Interviewer: The surface this binder covers is a patch of strands and neighbouring loops on a HutD-family protein from Acetobacter.

The target, possibly a single domain, is: MWQRRALADIPGVPWRNGDGYTKVIAEGQTEAGFQWRLSVADILKDGSFSIFRGWRRFFALLGQGSLTLSEKNGNWSHTVSGSGRPFQFSGEDVVHSSDVHVSLQALNLMVRNNVMWKQSVEFLLKEAAFTVEEISDGQIFLIPSTGTWNLHEGKSKVRIMPGEIWSSSAQTFSQTLLTQEMPESSLFFVKI

The starting 64-residue minibinder is: SSLYEDKFVEKVLELLEYSKDDKNKKIEFEKEDDGSQVFYLKSKGKNFKVKKTAKGEVSLEISS

Structure prediction before any mutation:
């Protein structure tokens, strides 16, 4: 069974520097023993990202817009587009965002950086219909980014859309079909 | 809303039910250059193709 939460119902915690807000969607520890945290941050202007030593970060933008992430020492720079391909980087990097021209919503997954997360974590952009097969462990988050989707499970059909987070744990859902109601719809699939 | 409003989804769901006990099934979705949506299933010795054209026409092809 898939459970719905509205992003608007999750309280945001302001950043110390005033450059944004963070909403923690979920966090936990897997059976493999690594810690994780899924969040949505409202980024209001250019600024610095917090350092999380020992963590790996997956970063995407919901909806529209873009920003550029740059590492302090010039080791990398990457422009992230709204509803575009997720970007991975080390939580130990000193990162600054630039070219923030509108308020942005960033989808963040952080995992404790050990070898086990590579075997179980998926963070994928979906731009076409797809299935979610039953899983033996972990949990799945479906985060609509643009447009509108239909979630089909058994004979049930539920419309899902931006501003919502849908989740389910292993062994609690049946084979599920996600279809786009609008041709240009996008969604982030997160398995932890 | 009714599950039967979209014949593409209806056919895909029927095939997913048919193949749910097949551990070796292969599933693929794609969009064709003309805007068509396509679902492929290889299961139980058969190949299924469900296509929805850009105009909304739905077809099913089965081969061995």
């Amino acid at each position: 069974m898939w459970q719905r939460r509205a992003l608007a119902d999750i309280p945001g915690v302001p950043w110390r520097n005033g450059d944004g807000y963070t909403k923690v969607i979920a966090e936990g520890q897997t059976e493999a023993g690594f810690q994780w945290r899924l969040s949505v941050a409202d980024i209001l202007k250019d600024g610095s990202f917090s350092i999380f030593r020992g963590w790996r970060r997956f970063f995407a933008l919901l909806g529209q817009g873009s920003l550029t992430l740059s590492e302090k020492n010039g080791n990398w720079s990457h422009t992230v587009s709204g509803s575009g391909r997720p970007f991975q980087f080390s939580g130990e990097d000193v990162v600054h965002s630039s070219d923030v021209h509108v308020s942005l919503q960033a989808l963040n997954l952080m995992v404790r950086n050990n070898v086990m997360w590579k075997q179980s974590v998926e963070f994928l952009l979906k731009e076409a219909a797809f299935t979610v097969e039953e899983i033996s462990d972990g949990q799945i988050f479906l985060i609509p980014s643009t447009g509108t989707w239909n979630l089909h499970e058994g004979k049930s059909k539920v419309r899902i859309m931006p501003g919502e987070i849908w989740s389910s744990s292993a062994q609690t859902f049946s084979q599920t079909l996600l279809t786009q109601e609008m041709p240009e719809s996008s969604l982030f699939f997160v398995k932890i | 809303s009714s599950l039967y409003e979209d014949k593409f989804v209806e056919k895909v769901l029927e095939l997913l039910e048919y193949s749910k006990d097949d551990k070796n099934k292969k599933i693929e979705f794609e969009k064709e250059d003309d805007g068509s949506q396509v679902f492929y299933l290889k299961s139980k010795g058969k190949n299924f193709k469900v296509k929805k054209t850009a105009k909304g026409e739905v077809s099913l092809e089965i081969s061995s």

How do they meet?

Designer: The binder's V9, V12, L13 and L16 on helix 1, with I27 and F29 on strand 1, lie against target residues including T131, H152 and L177. Binder K25 forms a salt bridge with target E133. Every structure and every effect on binding here is a computed prediction, not a measurement.

Interviewer: Would K52Q+K55D count as maturing affinity?

Designer: Yes, predicted affinity rises greatly, and this becomes the parent sequence. Neither position, on strand 3 and in a loop, holds a steady target contact before or after. The pose shifts: binder L3 settles against target Q180, M182 and P183, while binder K31 loses hydrogen bonds. The reduced positive charge may matter, but contacts don't explain either substitution's role.

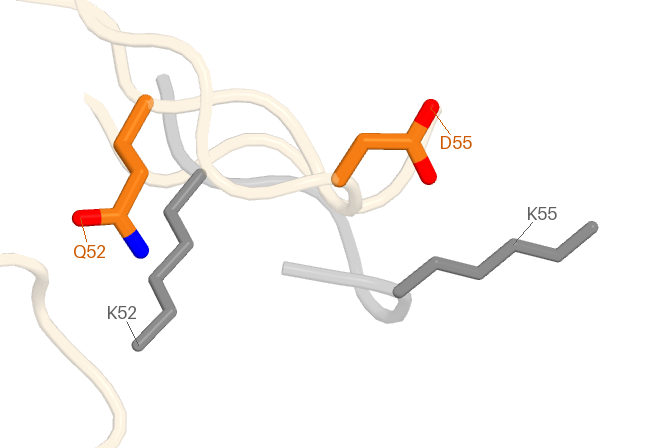
K52Q+K55D, with old side chains gray and new ones orange; target residues, blue in close-ups, are too distant to appear. Only one of the repeated predictions is pictured each time, with dashes for its possible hydrogen bonds; the discussion ignores those that don't recur across predictions.

Interviewer: Is L16V+F39L a stronger binder than the parent sequence?

Designer: No, it is predicted to be far weaker. On helix 1, L16 rests against target T131 and Q175, but the shorter valine keeps only Q175. On strand 2, L39 loses phenylalanine's faint touch on T131. Leaving that threonine less covered may be the cost.

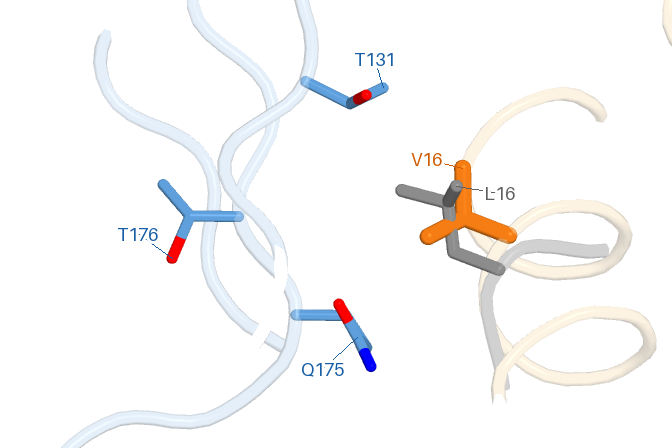
L16V beside target T131, Q175 and T176.

Interviewer: How does L3E+Y4W fare?

Designer: Worse, by prediction. These binder loop residues lose their hold: L3 on target Q180, M182 and P183, and Y4 on A129 and T179. The pose also moves. Charged glutamate probably suits the methionine and proline poorly, though tryptophan could share the blame.

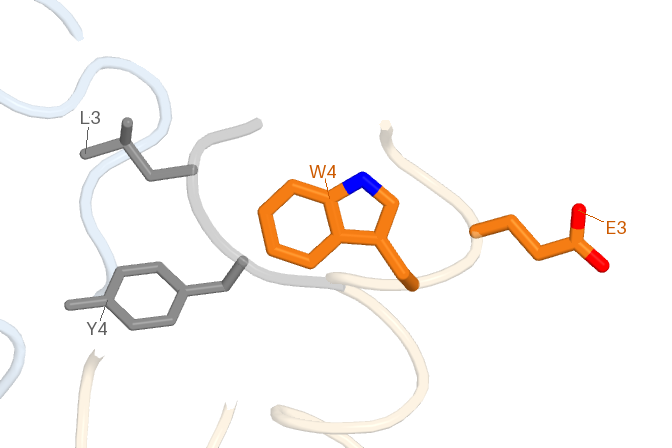
L3E+Y4W, with the old binder laid onto the new pose and no target residue near enough to draw.

Interviewer: Does L13M+I62V weaken binding?

Designer: No, predicted binding is stronger, and this is the new parent sequence. On helix 1, L13 only grazes the target, whereas the longer, flexible methionine nestles against H152, E153 and L177. Position 62, on strand 4, has no steady contact either way, so M13 is the likelier contributor.

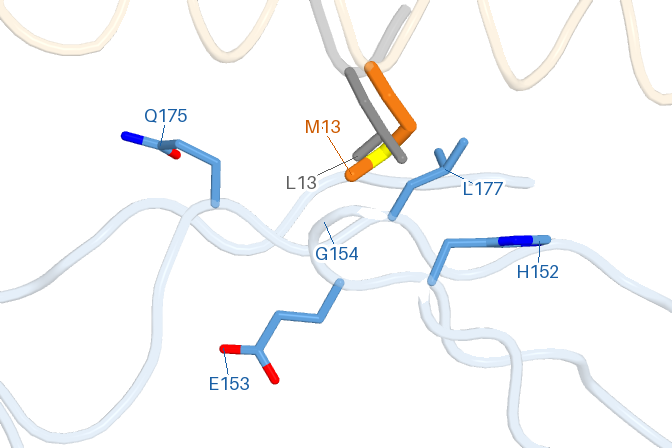
L13M beside target H152, E153 and L177.

Interviewer: Does S2N+L16R improve affinity?

Designer: No, computed affinity drops sharply. R16 keeps leucine's partners and adds hydrogen bonds and a salt bridge to target E133, but binder M13 loses H152 and E153, and K20 loses Q175. Loop position 2 merely trades faint contacts. The new polar bonds may not repay the disturbed packing.

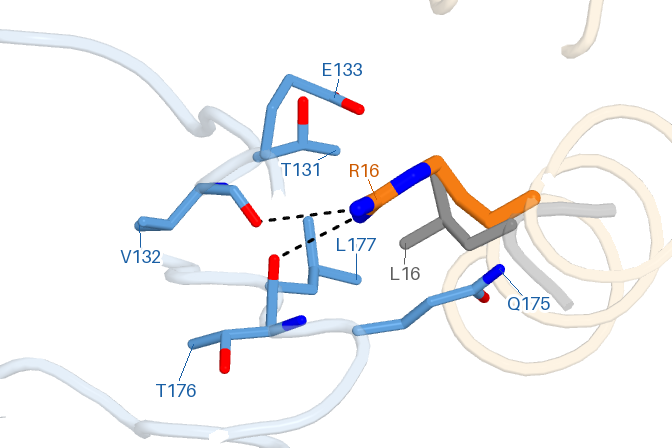
L16R beside target T131, V132, E133, Q175 and T176.

Interviewer: Is L16F+F29Y stronger than the parent sequence?

Designer: No, much weaker in the prediction. F16 adds target T176 and L177, but Y29 keeps only A129, giving up F130, T131 and L177. The binder's K25 salt bridge goes too. A bulkier ring at 16 may crowd its neighbours, or the hydroxyl at 29 may suit this largely nonpolar spot badly.

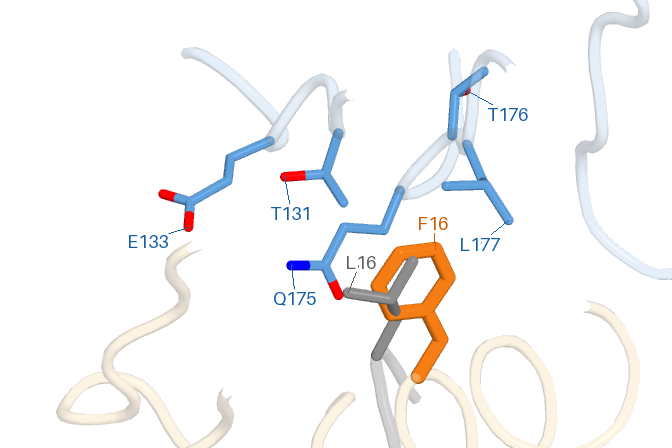
L16F beside target T131, Q175, T176 and L177.

Interviewer: How does K20P+F39Y compare?

Designer: It is expected to fare far worse. Binder K20 leans on target Q175, which proline hardly reaches, while position 39 still just brushes T131. Proline lacks the backbone hydrogen a helix needs, so it may distort helix 1.

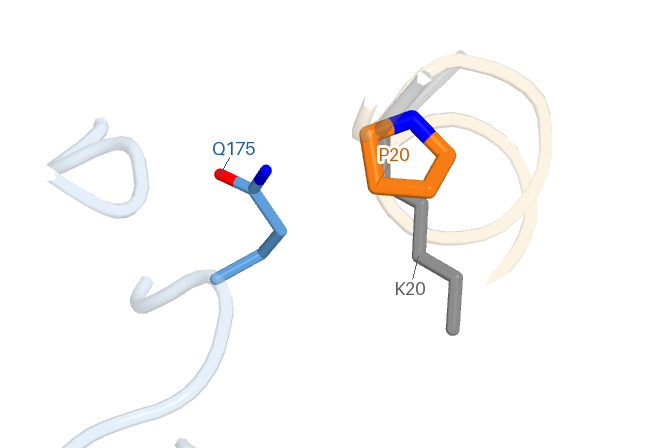
K20P beside target Q175.

Interviewer: Does S2M+K25Q make a weaker binder?

Designer: Yes, it is predicted to be weaker. M2 firms up serine's faint contact with target E181. In the binder loop, Q25 still lies against E133, but being neutral it cannot form the salt bridge, which plausibly outweighs that gain.

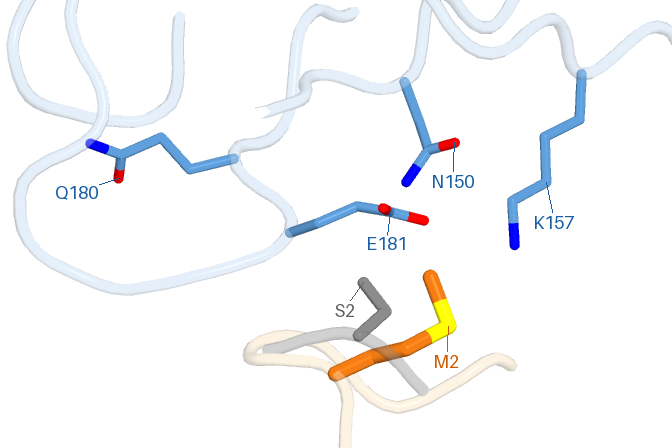
S2M beside target N150, K157, Q180 and E181.

Interviewer: Would D6Y+L16K mature affinity?

Designer: No, it greatly erodes predicted affinity. On helix 1, Y6 loses aspartate's light touch on target K157. K16 keeps T131 but trades Q175 for S174 and hydrogen bonds to the target backbone. The pose shifts and binder L3 leaves its patch, perhaps costing more than those bonds return.

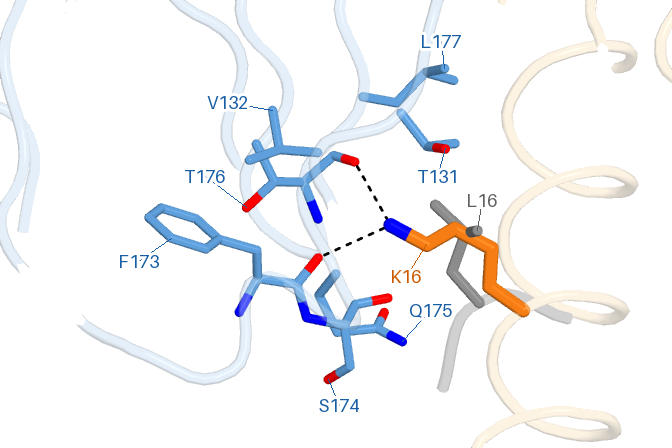
L16K beside target T131, F173, S174, Q175 and T176.

Interviewer: Is Y4K+L16M a stronger binder?

Designer: No, it is modelled as far weaker. M16 keeps both of leucine's partners, but K4 loses target A129 and T179, and neighbouring L3 comes away too. The tyrosine ring may help seat that binder loop, although M16 could also contribute to the decline.

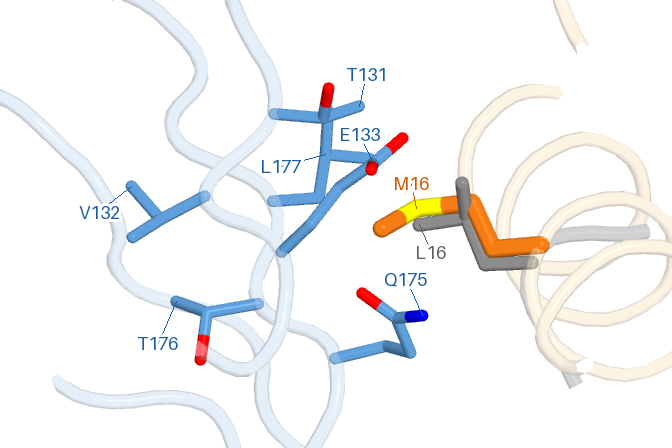
L16M beside target T131, Q175 and L177.

Interviewer: How does M13L+Q52K fare against the parent sequence?

Designer: Far worse, the prediction says. Both substitutions restore starting residues. L13 keeps target L177 but loses H152 and E153. K52 has no steady contact, just like glutamine, yet the pose shifts and binder L3 and Y4 lose part of their grip.

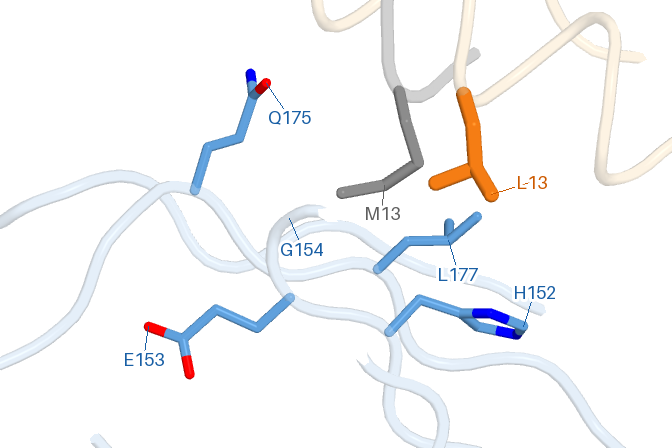
M13L beside target H152, E153 and L177.

Interviewer: Does M13L+K25R weaken the binder?

Designer: Yes, predicted binding weakens. L13 again loses target H152 and E153, while R25 preserves the E133 salt bridge and adds a hydrogen bond to Q175. That points to the lost methionine. The decline is smaller than with Q52K, hinting that position 52 matters or that arginine partly compensates.

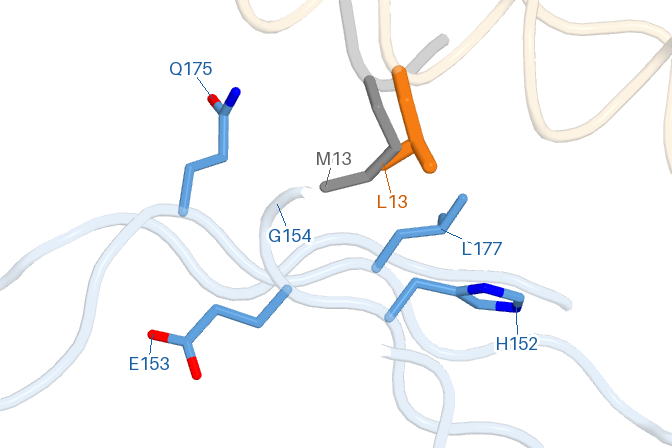
M13L beside target H152, E153, G154 and L177.

Interviewer: Is D6E+K25A an affinity-maturing change?

Designer: No, computed affinity falls. E6 loses the light contact with target K157, and alanine has neither the reach nor the charge to engage E133. Binder I27 now meets E133, but presumably cannot replace a salt bridge.

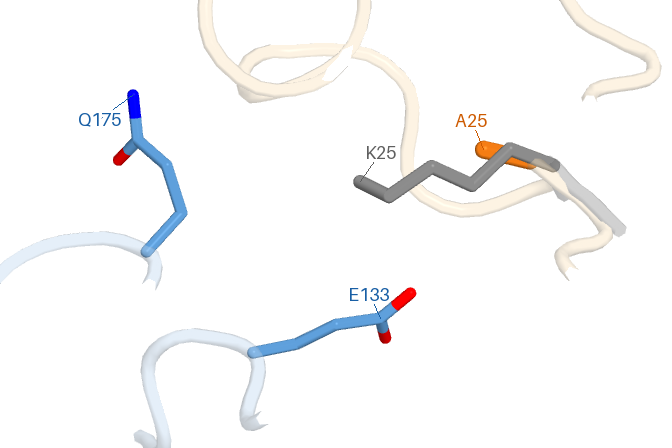
K25A beside target E133 and Q175.

Interviewer: Does Y4L+I27F bind more strongly than the parent sequence?

Designer: No, it is expected to bind more weakly. L4 keeps target T179 but loses A129, while F27 presses on T131 and E133, which isoleucine only skims. Losing tyrosine's broad ring may be responsible, though the two effects can't be separated.

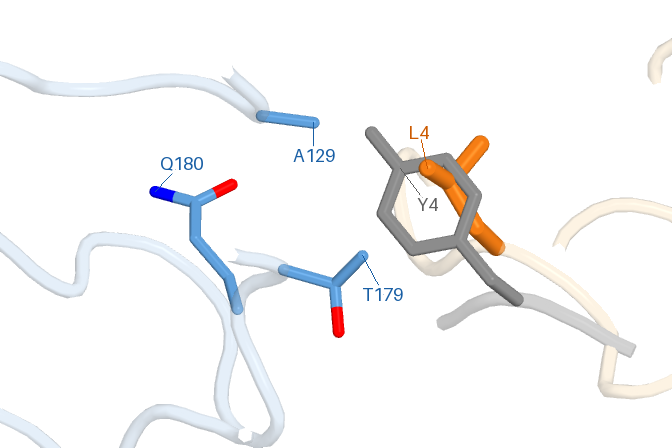
Y4L beside target A129, T179 and Q180.

Interviewer: And how does K20L+I27L fare?

Designer: Far worse in the prediction. In the parent sequence, K20 rests on target Q175 and I27 grazes T131 and E133. This variant yields no reliable pose, so contacts cannot explain the result.

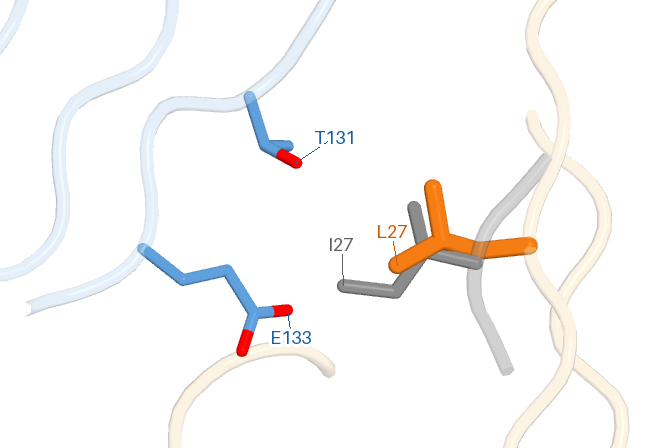
I27L beside target T131 and E133.

Interviewer: Which design comes out best overall?

Designer: The one carrying L13M+K52Q+K55D+I62V. It is predicted to bind far better than the start, with a confidently modelled interface.

Its sequence is: SSLYEDKFVEKVMELLEYSKDDKNKKIEFEKEDDGSQVFYLKSKGKNFKVKQTADGEVSLEVSS

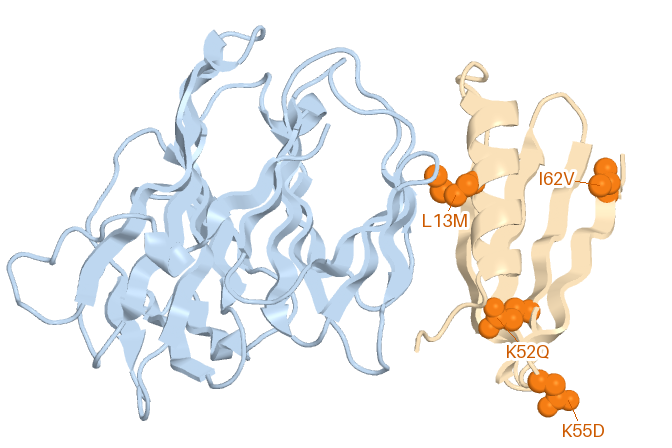
The final complex, target pale blue and binder pale orange, with side chains that differ from the start as orange spheres.

Interviewer: What does this target want from a binder?

Designer: The predictions favor well-fitted, mostly nonpolar packing. Binder L3 covers target Q180 through P183, and aromatic Y4 covers A129 and T179. V9 meets H152, V12 meets L177, and flexible M13 spans H152, E153 and L177. L16 fits against T131 and Q175, and F29 lies across A129 through T131 and L177. Among polar residues, they favor K20 beside Q175 and a positive charge at 25 for E133, with Q52 and D55 retained away from the interface.

They argue against charge at 3 or 4, proline in helix 1, neutralizing 25, and replacing L16, where smaller, larger and charged residues all accompany steep predicted losses, even when they add contacts. Since every variant pairs two substitutions, these preferences remain inferences.